Client: The target is 5-formyltetrahydrofolate cyclo-ligase from Gammaproteobacteria: MSNTVTRRELRTARRQLHPRQQHQHAIQVRQHLSHQCWFLNAQHLAFYWPTDGELDLRPLLQYAHLHGKTCYLPVLKPQHTRWGRGKLWFARYQPGDSVQPNCFGIPEPRSRKFRLPWQLDLILLPLVGFDADAHRLGMGGGFYDRTLAPLQLRHSGRRPHLIGIAHDCQRVGCIVPKPWDIPLDAVVTECRIYCRQSSMRKPLVSYRTTI

The starting nanobody is: QVQLVESGGGLVQPGGSLRLSCVASGFTETYSNTYLYGWFRQAPGKEREGLSRIAASSSGGTSYSDSVKGRFTISRDNAKNTVYLQMNSLKPEDTAVYYCARGPGYGEGVEGWDYWGQGTQVTVSS

Consultant: Every structure and outcome here is predicted by computation, and none is measured.

Client: Numbering each chain sequentially, what does S59→M do in the binder's CDR2?

Consultant: The starting design has no reliable pose, so S59 has no known partners. Methionine is predicted to be tolerated, with no gain. The pose stays uncertain, and the start remains the current lead.

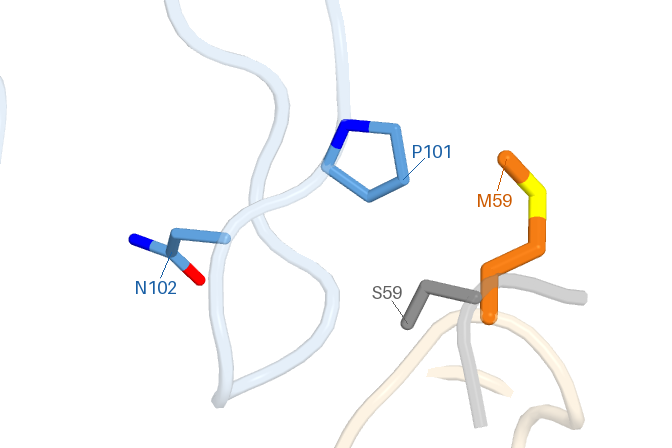
S59→M with target P101 and N102; the old side chain is gray, the new one orange and the target's residues blue. Throughout, dashed lines are the polar contacts of just the one model drawn; a bond that most other predictions lack is treated as absent in the text.

Client: What about S57→D/S59→A/Y106→T?

Consultant: The serines sit in CDR2 and Y106 in CDR3, all without assignable contacts. Together the replacements are predicted to weaken binding. No dependable pose emerges, and their effects cannot be separated.

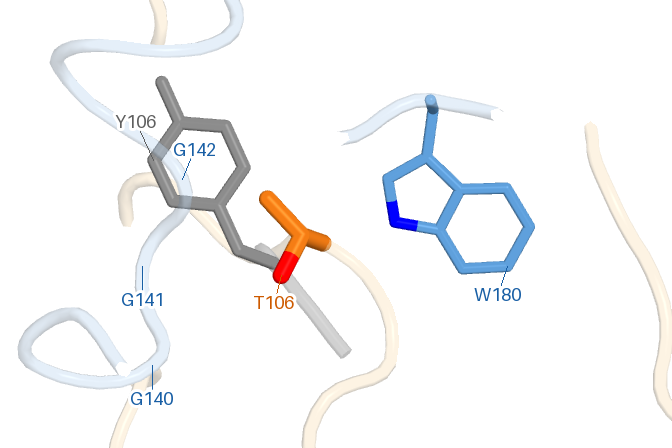
Y106→T with target G140, G141, G142 and W180, the old binder overlaid on the new pose.

Client: And Y106→V alone?

Consultant: This trades the same aromatic ring for a short, branched side chain. It is predicted to be damaging. Position 106 may need more reach than valine or threonine offers, though there are no trustworthy contacts to confirm that.

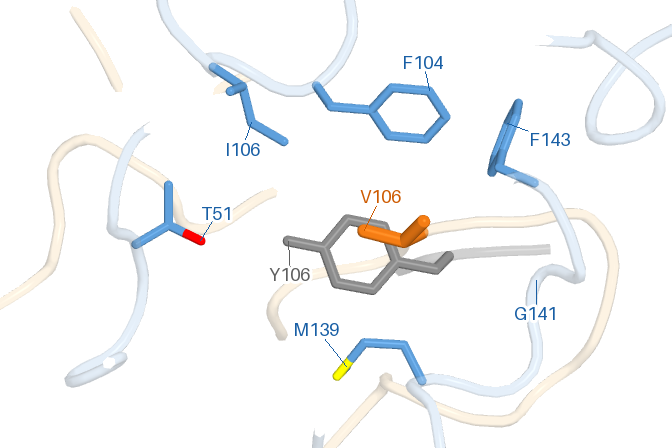
Y106→V with target F104, I106, M139 and F143.

Client: How does Y31→E fare?

Consultant: An acid takes the place of a CDR1 tyrosine whose partners are undefined. Binding is predicted to weaken, and the unsettled pose offers no explanation.

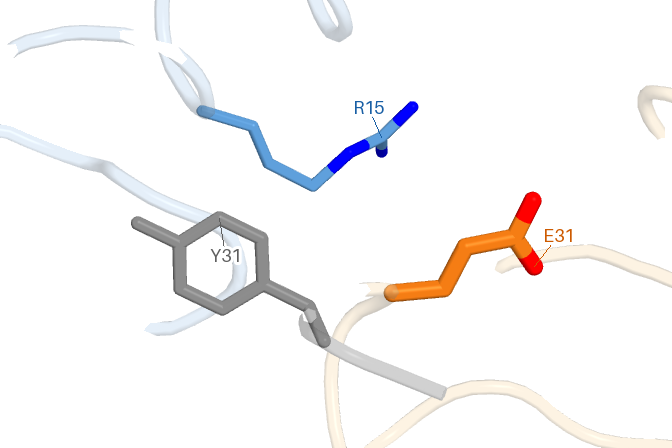
Y31→E with target R15, the old binder overlaid on the new pose.

Client: What does G107→D do?

Consultant: It adds charge at a flexible CDR3 position, also without known contacts. Predicted binding is essentially unchanged, and the placement stays unresolved.

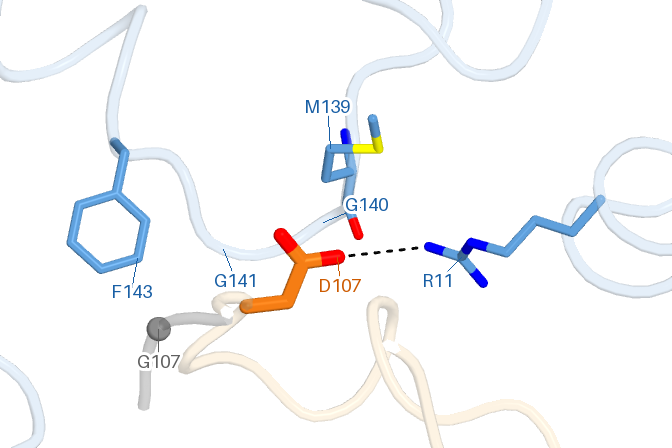
G107→D with target R11, M139 and F143, the old binder overlaid on the new pose.

Client: And D114→S?

Consultant: This removes a CDR3 charge that has no established partner. The replacement is predicted to be neutral, again without a reliable pose, so the start is still the current lead.

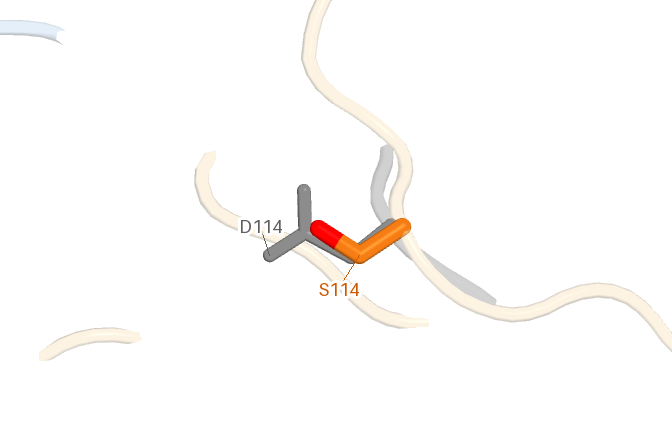
D114→S, the old binder overlaid on the new pose, with no target residue close enough to draw.

Client: What happens with Y35→Q?

Consultant: A bulky CDR1 ring with no defined contacts becomes a slimmer, polar amide. This is predicted to strengthen binding greatly and becomes the current lead. A credible pose appears, with Q35 hydrogen-bonding to target D52. That bond may help, or removing the ring may let the loops settle against the target.

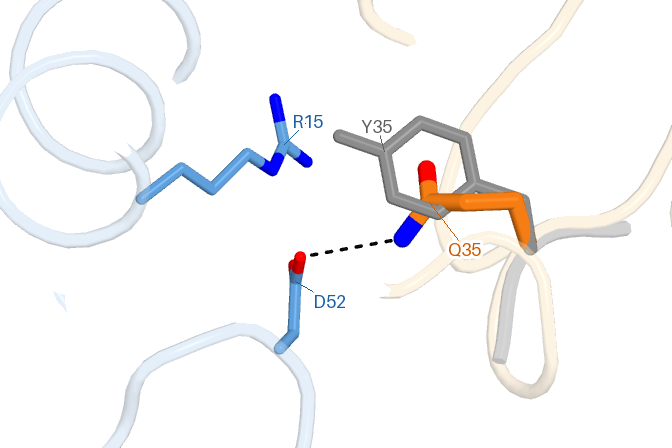
Y35→Q with target R15 and D52.

Client: Building on that, what about G107→A?

Consultant: Binder G107 only grazes target F104, G141 and F143. Alanine is predicted to be advantageous and is carried forward. It makes no lasting contact itself, but binder F40, S63 and Y106 now rest against target W83, T81 and L76, respectively. Binder Y106 leaves target M139, and binder E111 loses its backbone bond to target R11. The methyl group may act indirectly, by restricting the shape of CDR3.

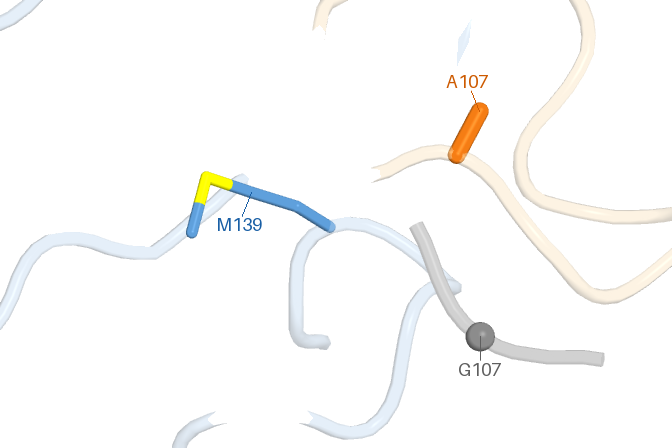
G107→A with target M139, the old binder overlaid on the new pose.

Client: How does the trial of Y31→A/G61→H/E108→Y go?

Consultant: Binder Y31 lies against target R15, D52 and G53, while G61 in CDR2 brushes target C103. In CDR3, E108 forms a salt bridge with target R146, bonds to the target's G84 backbone and touches its G141 and F143. The combination is predicted to be severely damaging, and the pose becomes unreliable. Losing the ring at 31 or the charge at 108 could explain it, as could crowding at 61.

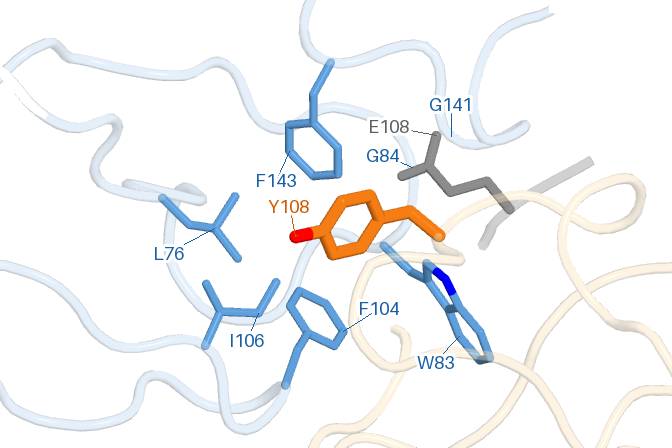
E108→Y with target W83, G84, G141 and F143.

Client: And L36→S/G105→A/Y106→L?

Consultant: L36 in CDR1 leans on target F104, and G105 in CDR3 skims target I106. Binder Y106 nestles among target L76, F104, I106 and F143 and hydrogen-bonds to target N102. The set is predicted to strengthen binding, and all three join the current lead.

Binder S36 now scarcely reaches target F104, but binder A105 packs against it. L106 keeps the tyrosine's hydrophobic partners without its hydrogen bond. Elsewhere, binder S57 bonds to the target's C103 backbone, and binder E108 meets target W83. A better nonpolar fit is plausible, though no single replacement can take the credit.

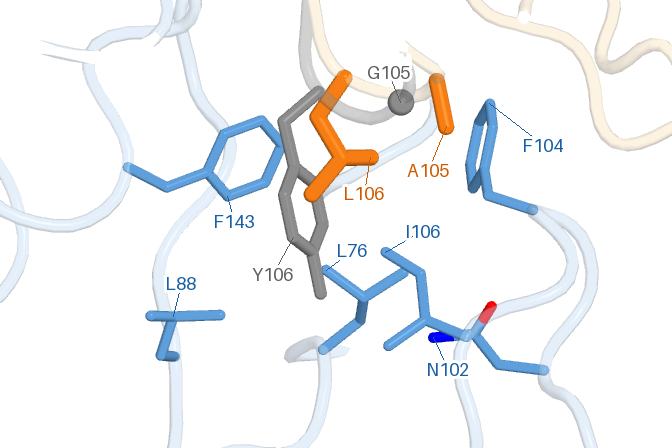
G105→A/Y106→L with target L76, N102, F104, I106 and F143.

Client: What about G60→M/E108→Y/G112→Q?

Consultant: G60 in CDR2 lightly touches target C103, and the backbone of G112 in CDR3 bonds to target R11. Binder E108 pairs with target R146 and bonds to the target backbone at G84 and G140. Binding is predicted to weaken sharply, leaving no convincing pose. Both trials containing E108→Y fare badly, which suggests the acid matters, but neither isolates it, and the glycines may have little room for side chains.

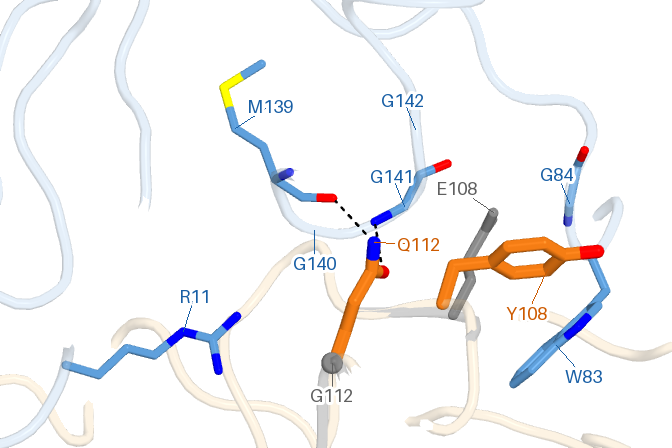
E108→Y/G112→Q with target R11, W83, G84 and G140.

Client: What does E111→W do?

Consultant: E111 in CDR3 rests on target R7 and forms a salt bridge with target K178. Tryptophan is predicted to be damaging. It keeps the R7 contact, but its larger surface apparently cannot make up for the lost charge pair.

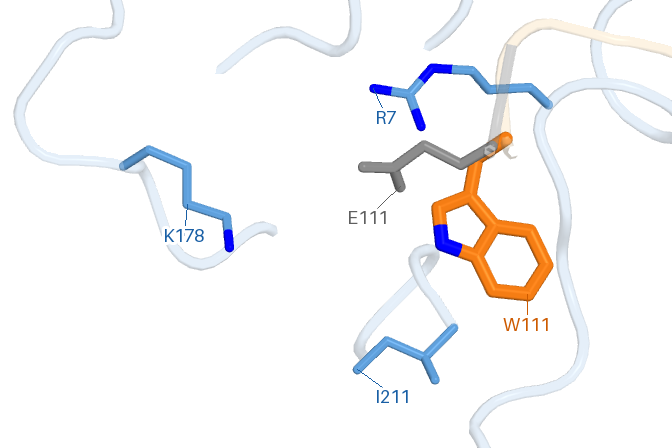
E111→W with target R7, K178 and I211.

Client: And T34→Y/R53→M/G109→Q?

Consultant: T34 in CDR1 touches target T51, R53 in CDR2 lies against target W83 and F104, and G109 in CDR3 shares a backbone bond with target G140. The set is predicted to be tolerated without improvement, so it is not kept. Those contacts survive, with binder Y34 also reaching target G105 and binder Q109 packing against G140. Nearby, binder S59 and S63 gain hydrogen bonds, while S57 loses one and S65 and L106 lose some packing. Gains and losses may cancel.

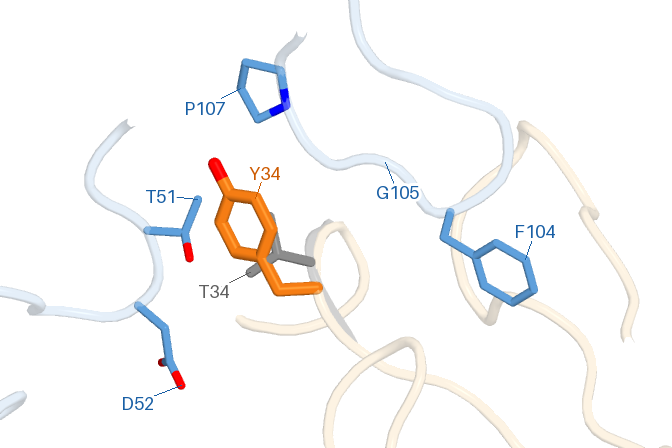
T34→Y with target T51, D52 and G105.

Client: How about E29→D?

Consultant: E29 in CDR1 forms a salt bridge with target R15. The shorter acid is predicted to leave binding about the same, and the current lead stands. D29 holds no stable contact, so this bridge probably contributes little.

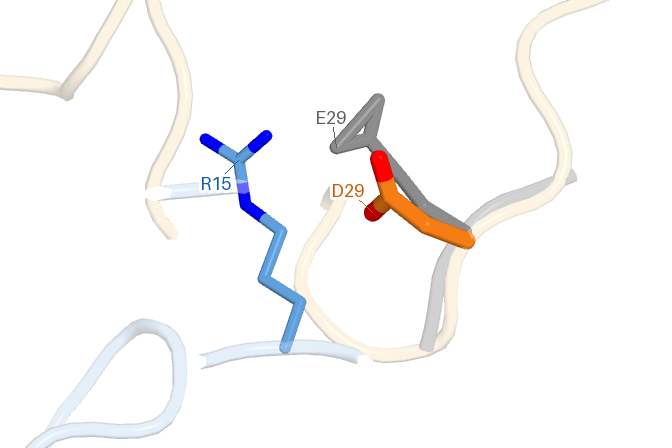
E29→D with target R15.

Client: What comes of A55→P?

Consultant: A55 in CDR2 sits against target F104. Proline is predicted to be highly damaging. That contact disappears, binder S57 and S59 let go of target C103, and binder S63 loses its bond to the target's H80 backbone. A regained bond from binder Q35 to target D52 does not compensate. Proline's constrained backbone probably distorts this stretch.

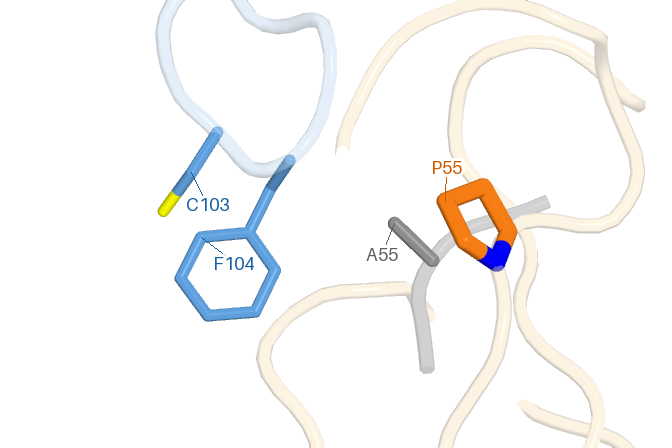
A55→P with target C103 and F104.

Client: And D114→A?

Consultant: In the current lead, D114 forms salt bridges with target R11 and R15, and holds target R8 through packing and a backbone hydrogen bond. Alanine is predicted to weaken binding greatly, and no reliable pose remains. The acid likely anchors this arginine cluster. Serine may have been tolerated earlier because the starting design had no settled interface to lose.

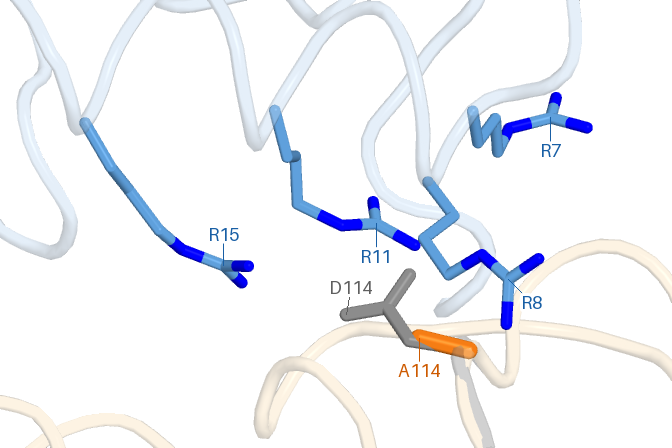
D114→A with target R7, R8, R11 and R15, the variant overlaid on the earlier design's pose.

Client: What about D114→K?

Consultant: This reverses the charge facing those same arginines. It is predicted to be very damaging, with no dependable pose. Repulsion is plausible, although alanine suggests that losing the acid is enough.

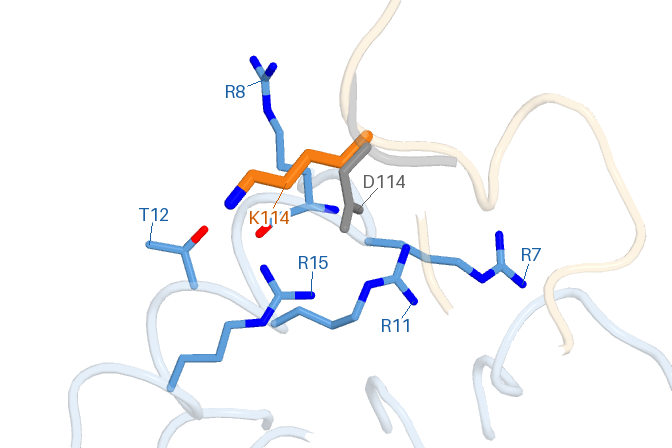
D114→K with target R8, R11 and R15, the variant overlaid on the earlier design's pose.

Client: Which design comes out best overall?

Consultant: The one carrying Y35→Q/L36→S/G105→A/Y106→L/G107→A, predicted to bind far more strongly than the start: QVQLVESGGGLVQPGGSLRLSCVASGFTETYSNTQSYGWFRQAPGKEREGLSRIAASSSGGTSYSDSVKGRFTISRDNAKNTVYLQMNSLKPEDTAVYYCARGPALAEGVEGWDYWGQGTQVTVSS

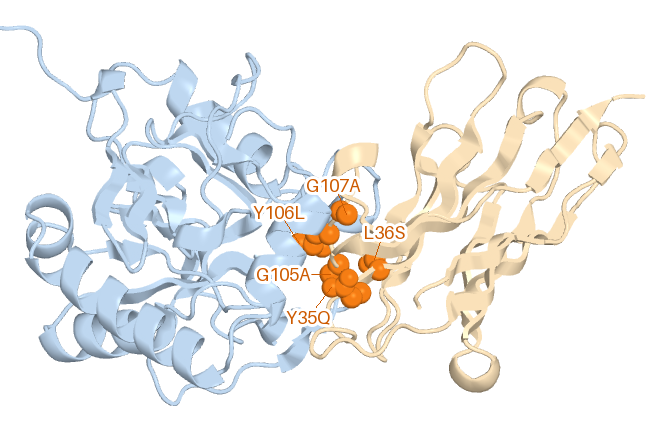
The final complex, with the target pale blue, the binder pale orange and side chains that differ from the start as orange spheres.

Client: So what does this target want from a binder?

Consultant: The predictions favor CDR3 acids facing the target's basic residues: D114 for R11 and R15, E111 for K178, and probably E108 for R146. They also favor nonpolar packing around target F104, supplied by small alanines at binder positions 55 and 105 and leucine at 106. Glutamine at 35 and alanine at 107 seem to help indirectly, since neither holds a steady contact in the final model. The framework contributes too, with F40, S63 and S65 against target W83, and D66 paired with target R82 and R85.

Binder positions 29, 34, 53 and 109 appear more permissive. The predictions argue against removing the CDR3 acids, putting proline at 55 and, less certainly, shortening 106 to valine or giving up the tyrosine at 31.